How does a small protein grip a surface that is part grease and part charge? Our target, a bacterial regulatory protein of the ArsR family from Pseudomonadota, presents helices on which aromatic and aliphatic side chains lie beside amides and aspartates. A partner must cover the nonpolar groups without stranding the polar ones away from water.

The target: MKLANIIDFQKALGDETRIRILMVIYQHQLCLCHLAHIFKLANSTLSKHLDILRRNGFIHKRKQGRFHYFYFNSAYQQQLNWLFDILADDEIIQSDQKLVKQLIAQELEHLPEIHAKENIL

The starting design, an 88-residue minibinder: NEFDKLFKEFYKVLGKVESSDDPKKKIKELISILRKFADELEKIGLKKKAKRYAKAVDNADKIDNPVMALLAAIMIGKHLKKLVKKHQ

Predicted complex (target, then binder):
């Protein structure tokens, strides 16, 4: 058993802002600009959070056109369902999901298209 | 109180996981303790939270990877600690 990974995973999932970012990316593929709009954070701060999640394997990055999208690593679906269950009724998490839905509904020409989890292809 | 008793039991078992001849068995003990937390949440009237944590514990119990199962147990325990403090 590789206990060194457990400490890294605890640190990666132990930050409130990083959990909120993971929960949004779990539902949608998003670029840095989407995340900056949703969380009101500087790009450098967001990049640090995303790098931590990527280094631990919880999310991946892919290029589509001129933009880089972040998406959930489905290999961790079963291993993280407990987290999604305990956060499902969290007010902050629900507010974040509402903002993502509002961004999708606006379909702003100057923002990259938001991709739902099922539209990854 | 009962939550304090359960937290003491949980961290005692958690401290034994690394030194155990059978870490998977110790992780199942942790999960069993977490289920008792969900029962206690129901007893104090937090039925919606109790249902969500019971579901989370059931999903953690299904994890085959011992590292990920231990992570789940630790993190559920941390969330329960925060929940109990807010209720007080």
């Amino acid at each position: 058993m590789k206990l060194a990974n457990i400490i890294d995973f605890q640190k990666a999932l132990g930050d409130e802002t990083r959990i909120r970012i993971l929960m949004v990316i779990y539902q949608h593929q998003l670029c840095l600009c989407h995340l900056a709009h949703i969380f009101k954070l500087a790009n450098s701060t967001l990049s640090k959070h995303l790098d931590i999640l990527r280094r631990n394997g919880f999310i991946h990055k892919r290029k589509q056109g001129r933009f880089h999208y972040f998406y959930f690593n489905s290999a961790y679906q079963q291993q993280l369902n407990w987290l999604f269950d305990i956060l499902a009724d969290d007010e902050i998490i629900q507010s974040d999901q509402k903002l993502v839905k509002q961004l999708i509904a606006q379909e702003l020409e100057h923002l990259p298209e938001i991709h739902a989890k099922e539209n990854i292809l | 109180n009962e939550f304090d008793k359960l937290f003491k039991e949980f961290y005692k078992v958690l401290g034994k996981v690394e030194s155990s001849d059978d870490p998977k068995k110790k992780i199942k003990e942790l999960i069993s303790i977490l289920r008792k937390f969900a029962d206690e949440l129901e007893k104090i009237g937090l039925k919606k939270k109790a249902k969500r944590y019971a579901k989370a514990v059931d999903n953690a119990d299904k994890i085959d990877n011992p590292v990920m199962a231990l992570l789940a147990a630790i993190m559920i325990g941390k969330h329960l600690k925060k929940l109990v403090k807010k209720h007080q």

All structures and binding effects here are computed rather than measured, and may be mistaken. Each variant is compared with the parent, the best design so far. Mutated residues always belong to the binder.

Problem. Leu70, on helix 4, rests against target Ile6. Does the Leu70→Met variant bind better or worse than the parent?

Solution. Neither; predicted binding is about the same, so the parent stays. Methionine, also nonpolar, keeps the contact, although binder Pro23 leaves target Met1.

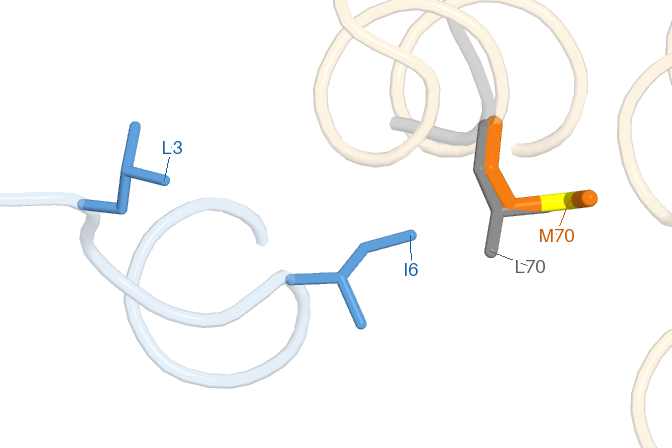
Leu70→Met beside target Leu3 and Ile6, with the old side chain gray, the new one orange and target residues blue. Each close-up shows one of several predicted models, with close polar atoms joined by dashes; the text counts only contacts that most of the models share.

Problem. Lys48, on helix 3, grazes target Asp89, and loop residue Ile63 lies against target Gln79. Is the binder improved by Lys48→Glu + Ile63→Ala?

Solution. It appears not; modelled binding worsens. Neither new residue holds a steady contact. Lost packing, or an acid placed near an aspartate, could be responsible.

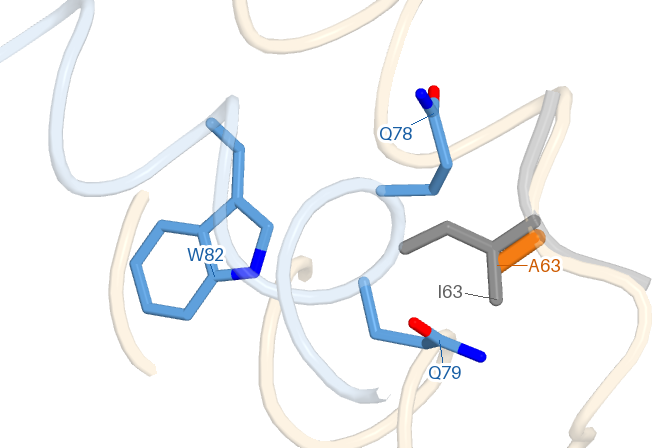
Ile63→Ala with target Gln78, Gln79 and Trp82.

Problem. Ile74, on helix 4, only brushes target Ile6 and Gln10. Does Ile74→Leu bind less or more avidly?

Solution. Less avidly, by prediction. Leucine makes the same light contacts, and binder Pro23 loses target Met1. That loss was harmless with Leu70→Met, so the contacts leave this unexplained.

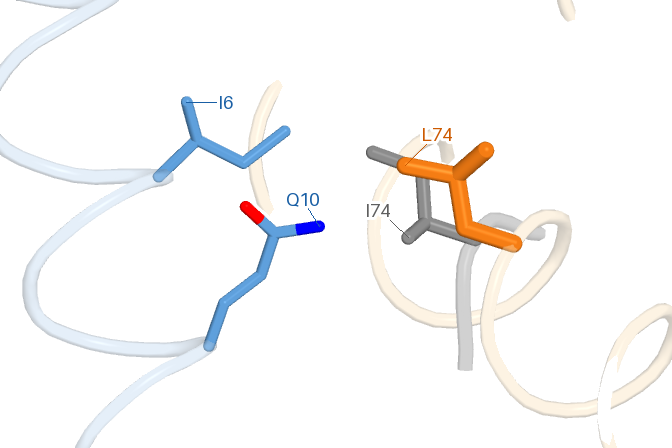
Ile74→Leu with target Ile6 and Gln10.

Problem. Ala56, on helix 3, meets target Trp82. On helix 4, Val67 meets target Ile6, and Leu71 target Phe9 and Gln10. Would binding be better or worse after Ala56→His + Val67→Gln + Leu71→His?

Solution. Far worse, the prediction says, with no reliable bound arrangement. Three nonpolar contacts turn polar together, and burying them probably costs too much.

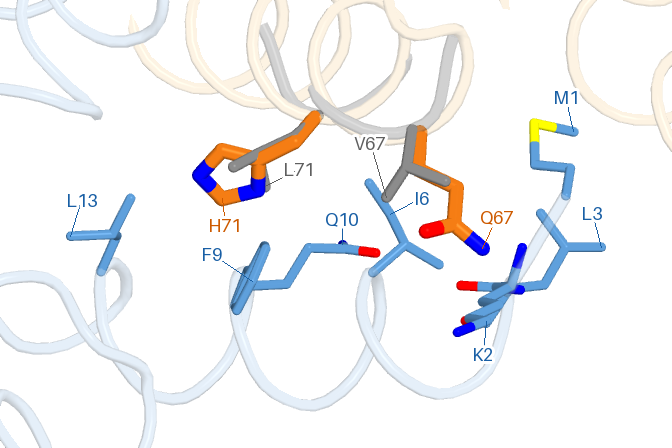
Leu71→His + Val67→Gln laid onto the parent's pose, near target Ile6, Phe9 and Gln10.

Problem. On helix 4, Ala72 touches target Trp82, while Met75 spans target Leu13 and Trp82. Is Ala72→Val + Met75→Arg a help, a hindrance or neither?

Solution. A large predicted hindrance, leaving the binder's placement uncertain. Valine may crowd the tryptophan, and arginine may bring charge into an oily patch.

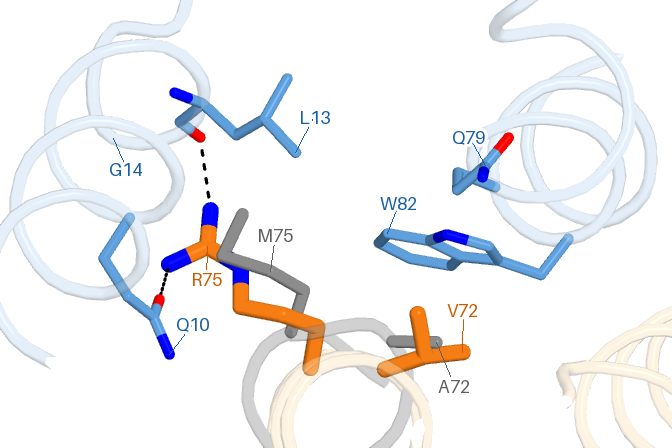
Met75→Arg + Ala72→Val near target Leu13 and Trp82.

Problem. Glu18, on helix 1, contacts target Leu3. Met68, on helix 4, nestles among target Phe9, Tyr76 and Gln79, and Leu71 meets target Phe9 and Gln10. Does Glu18→Lys + Met68→Leu + Leu71→Lys bind better or worse?

Solution. Worse; computed binding drops steeply, and no trustworthy complex emerges. A buried lysine at 71 is a plausible cause, though it is not tested alone.

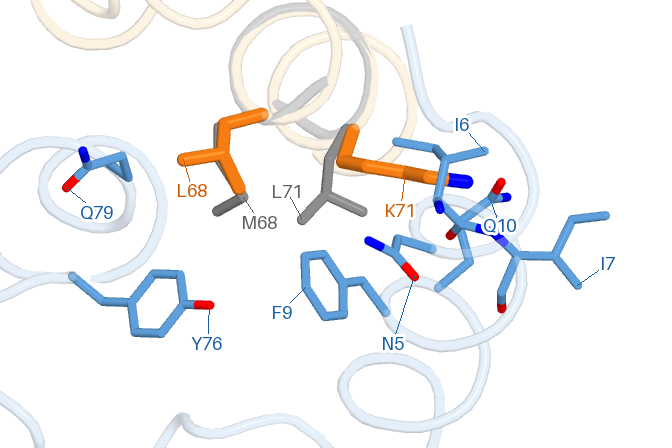
Met68→Leu + Leu71→Lys laid onto the parent's pose, near target Phe9, Gln10, Tyr76 and Gln79.

Problem. Lys55, on helix 3, forms a salt bridge with target Asp85; Ala56 and Val67 touch target Trp82 and Ile6, respectively. Does Lys55→Arg + Ala56→Val + Val67→Leu improve the binder?

Solution. It appears not; predicted binding worsens greatly. Arginine keeps the bridge, valine adds target Asp85 and Ile86, and leucine trades target Ile6 for Met1. More contact need not mean better fit: valine may wedge the helices apart.

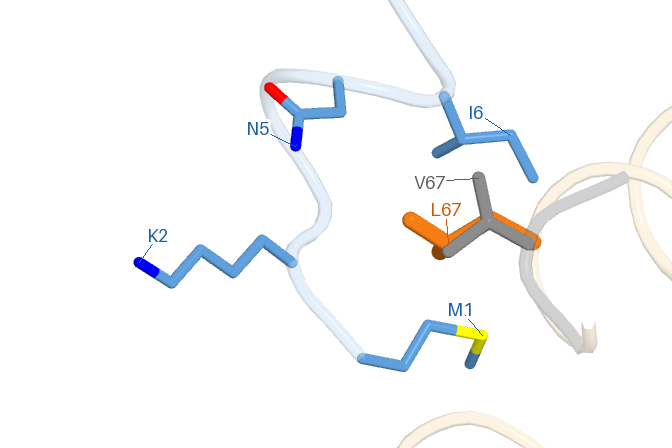
Val67→Leu with target Met1, Lys2, Asn5 and Ile6.

Problem. Along helix 3, Arg52 touches target Ala88 and pairs with target Asp89, Lys55 pairs with target Asp85, and Ala60 skims target Trp82. Does Arg52→Ile + Lys55→Phe + Ala60→Arg bind less or more avidly?

Solution. Much less avidly in the model, which cannot place the binder convincingly. Removing two salt bridges while adding a bulky charge near the tryptophan could explain it.

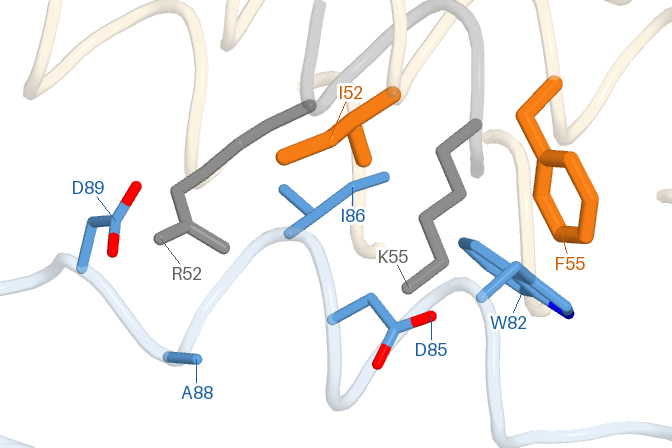
Arg52→Ile + Lys55→Phe near target Asp85, Ala88 and Asp89.

Problem. Ala56 sits against target Trp82, and Leu71 against target Phe9 and Gln10. Would binding be better or worse after Ala56→Asn + Leu71→Trp?

Solution. Far worse, as computed, with no dependable structure. Both side chains grow, and either may exceed the available room.

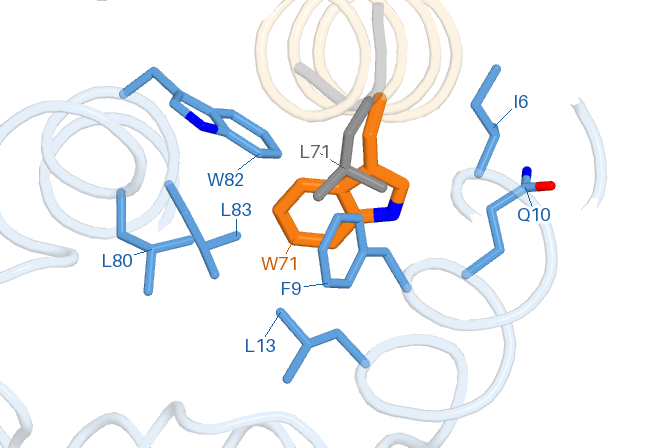
Leu71→Trp among target Phe9, Gln10, Leu13 and Trp82.

Problem. Val13, on helix 1, has no lasting contact with the target. What is your verdict on Val13→Ile: help, hindrance or neither?

Solution. Neither, really, in the prediction, and the parent is kept. Isoleucine also stays clear of the target, which presumably makes the extra carbon unimportant.

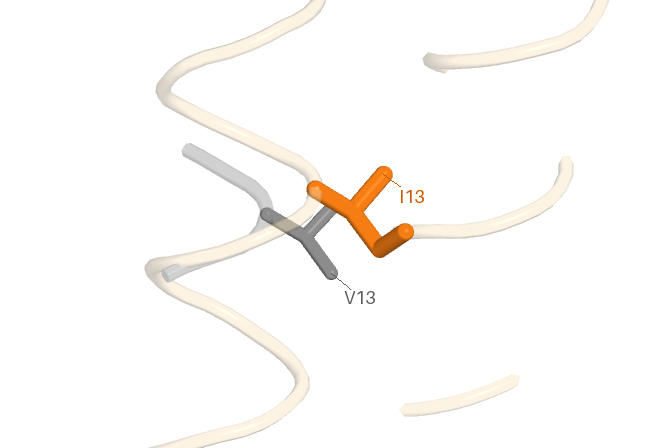
Val13→Ile, with no target residue close enough to draw.

Problem. Val67 and Leu70 both lean on target Ile6, and Ala72 on target Trp82. Does Val67→Met + Leu70→Tyr + Ala72→Gln bind better or worse?

Solution. Worse; expected binding falls sharply, and the bound geometry is unresolved. Crowding seems likely, perhaps where glutamine faces the tryptophan, but all three residues grow.

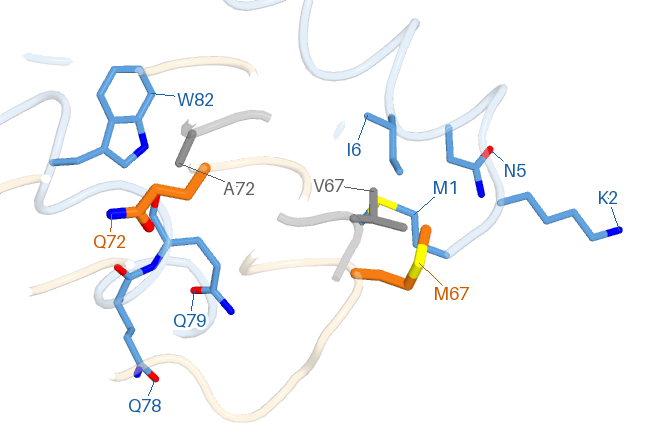
Val67→Met + Ala72→Gln near target Ile6, Gln79 and Trp82.

Problem. Ala56 offers target Trp82 a methyl group. Is the binder improved by Ala56→Leu alone?

Solution. It appears not; modelled binding is far weaker, with no credible docked position. Leucine is nonpolar too, so size is the likely trouble, consistent with the histidine, valine and asparagine variants here.

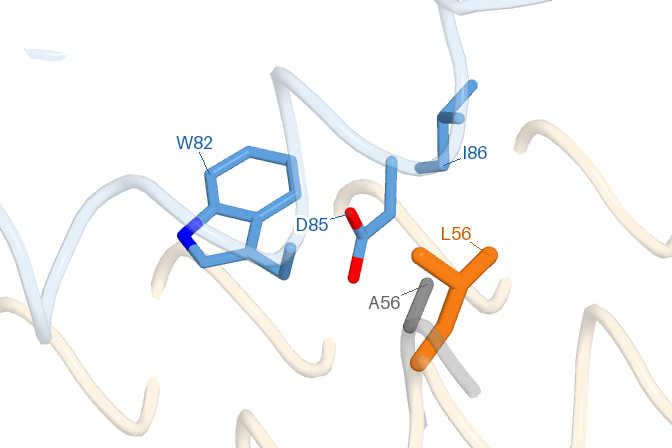
Ala56→Leu with target Trp82, Asp85 and Ile86.

Problem. Val17, on helix 1, grazes target Met1, Lys55 bridges to target Asp85, and Met75 covers target Leu13 and Trp82. Does Val17→Leu + Lys55→Tyr + Met75→Trp bind less or more avidly?

Solution. Less avidly, by prediction. The new tryptophan hydrogen-bonds to the backbone of target Leu13 and contacts target Trp82, Leu83 and Ile86. However, leucine makes no steady contact, tyrosine meets the aspartate without a salt bridge, and binder His79 loses target Ile86. The losses may outweigh the gains.

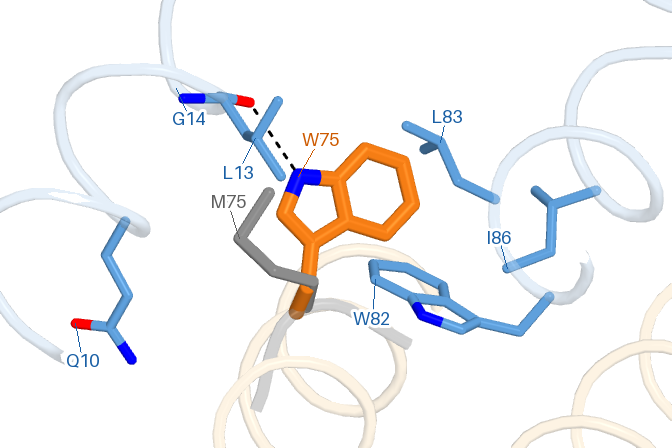
Met75→Trp with target Leu13, Trp82, Leu83 and Ile86.

Problem. Leu71 lies against target Phe9 and Gln10. Would binding be better or worse after Leu71→Phe?

Solution. Better, the model says, and this variant becomes the parent. Phenylalanine keeps both contacts and reaches target Leu13 and Trp82, although binder Pro23 leaves target Met1. Its ring probably fills a nonpolar hollow without the polarity of histidine or lysine or the bulk of tryptophan.

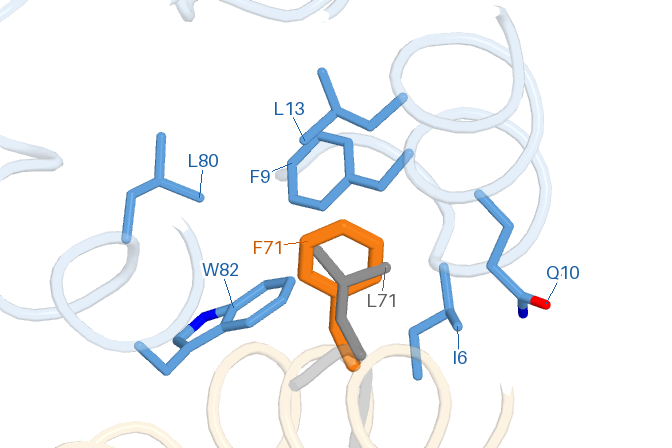
Leu71→Phe among target Phe9, Gln10, Leu13 and Trp82.

Problem. Val67 contacts target Ile6, and Ala72 target Trp82. Is Val67→Glu + Ala72→Gly a help, a hindrance or neither?

Solution. A predicted help, and both mutations join the parent. Glutamate lies along target Met1 and Lys2, hydrogen-bonding to the latter's backbone, while glycine just brushes the tryptophan. The gain could come from the polar contact, the extra room or both.

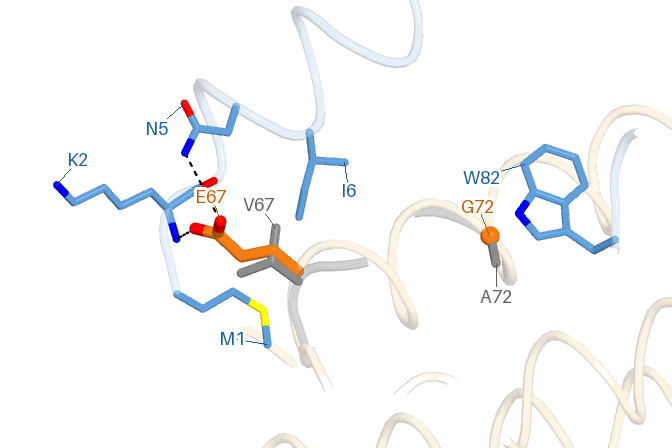
Val67→Glu + Ala72→Gly with target Met1, Lys2, Ile6 and Trp82.

Problem. Pro66, early in helix 4, scarcely reaches target Met1. Does Pro66→Leu bind better or worse?

Solution. Neither; computed binding is about the same, so proline stays. Leucine is equally peripheral, and a new hydrogen bond from the backbone of binder Lys62 to target Gln78 brings no evident benefit.

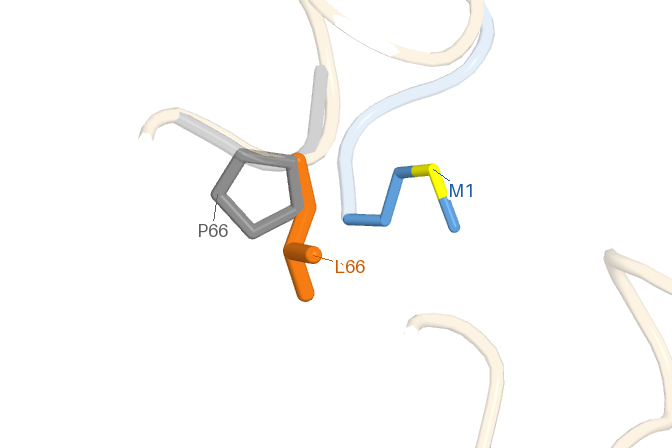
Pro66→Leu beside target Met1.

Problem. Tyr53, on helix 3, covers target Ile86, and Glu67 engages target Met1 and Lys2. Is the binder improved by Tyr53→Gln + Glu67→Lys?

Solution. It appears not; predicted binding worsens greatly. Glutamine hardly reaches the isoleucine, and lysine keeps only target Met1, losing the backbone hydrogen bond. Both the missing ring and the reversed charge may matter.

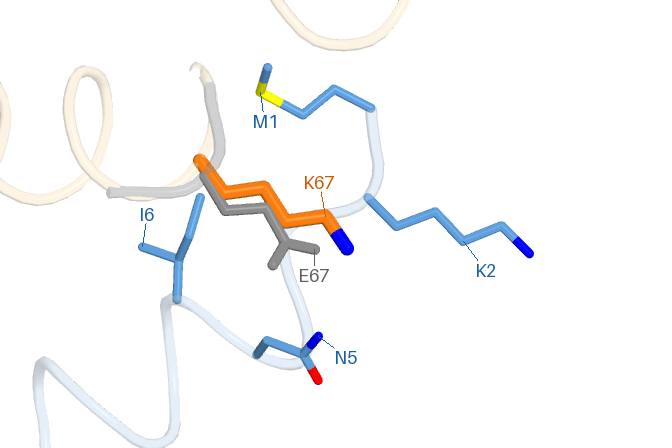
Glu67→Lys with target Met1, Lys2, Asn5 and Ile6.

Problem. Phe37, on helix 2, has no steady target contact. Arg52 touches target Ala88 and bridges to target Asp89, and Ala56 meets target Trp82. Does Phe37→Leu + Arg52→Asn + Ala56→Gly bind less or more avidly?

Solution. More avidly, as modelled, and all three are carried forward. Leucine stays off the interface, asparagine hydrogen-bonds to target Asp89, and glycine skims target Trp82, Asp85 and Ile86. Binder Glu18 gains a hydrogen bond to the backbone of target Leu3, and binder Pro23 and Ile27 meet target Met1. Smaller side chains may let the binder settle closer, though no single mutation can claim the gain.

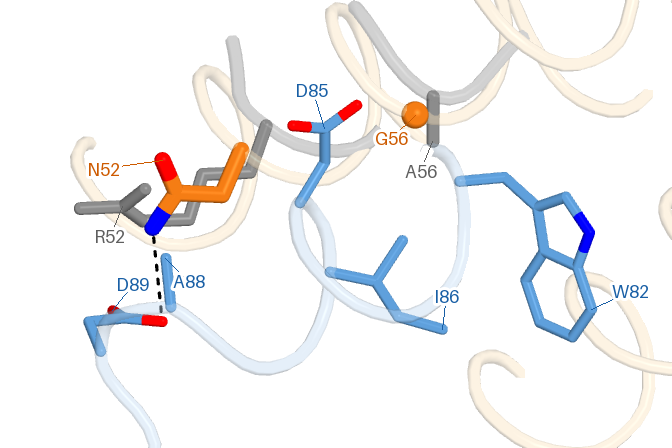
Arg52→Asn + Ala56→Gly with target Trp82, Asp85, Ile86 and Asp89.

Problem. Glu18 now touches target Lys2 and Leu3, with that backbone hydrogen bond. Lys48 rests on target Asp89, and Met68 on target Phe9, Tyr76 and Gln79. Would binding be better or worse after Glu18→Met + Lys48→Tyr + Met68→Gln?

Solution. Worse, by prediction. Methionine contacts only target Met1, tyrosine grazes the aspartate, and glutamine loses target Tyr76. Binder Ile27 and Pro66 also release target Met1, while binder Glu67 shifts from target Asn5, its partner in this parent, back to target Lys2. Thinner packing probably contributes.

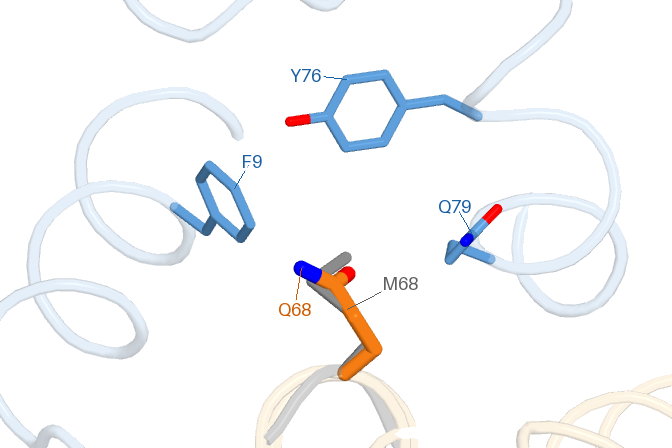
Met68→Gln with target Phe9, Tyr76 and Gln79.

The best design therefore carries Phe37→Leu + Arg52→Asn + Ala56→Gly + Val67→Glu + Leu71→Phe + Ala72→Gly. It is predicted to bind far better than the start, with a confidently modelled interface.

Its sequence: NEFDKLFKEFYKVLGKVESSDDPKKKIKELISILRKLADELEKIGLKKKAKNYAKGVDNADKIDNPEMALFGAIMIGKHLKKLVKKHQ

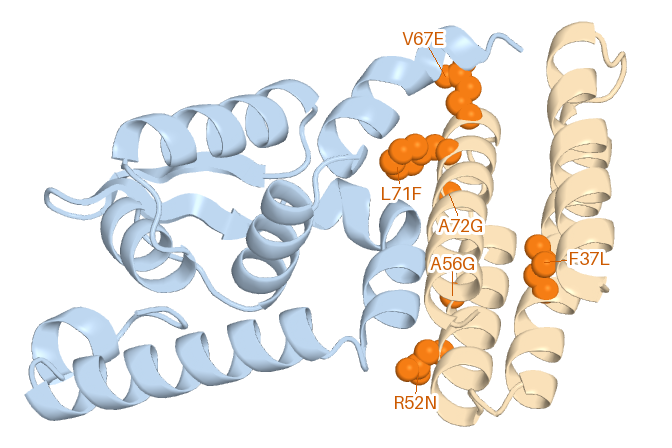
The final complex, with the target pale blue, the binder pale orange and side chains that differ from the start as orange spheres.

What, then, does this target want? The predictions favor a nonpolar center on binder helix 4, where Met68, Leu70, Phe71, Met75 and Ile76 together cover target Ile6, Phe9, Leu13 and Trp82. Phenylalanine at 71 is the only gain traced to one mutation. Binder positions 56 and 72, beside target Trp82, appear to need very small side chains, and both end as glycine.

Around that center, the predictions favor binder Tyr53 against target Ile86 and polar partners at the rim: binder Lys55 and Asn59 for target Asp85, binder Lys49 and Asn52 for target Asp89, and binder Glu18 and Glu67 for the target's amino-terminal residues. They argue against anything larger than alanine at binder positions 56 or 72, polar or charged groups at 68, 71 or 75, and giving up the salt bridge at 55. Most of these warnings rest on combined mutations; among them, only bulk at 56 is tested alone.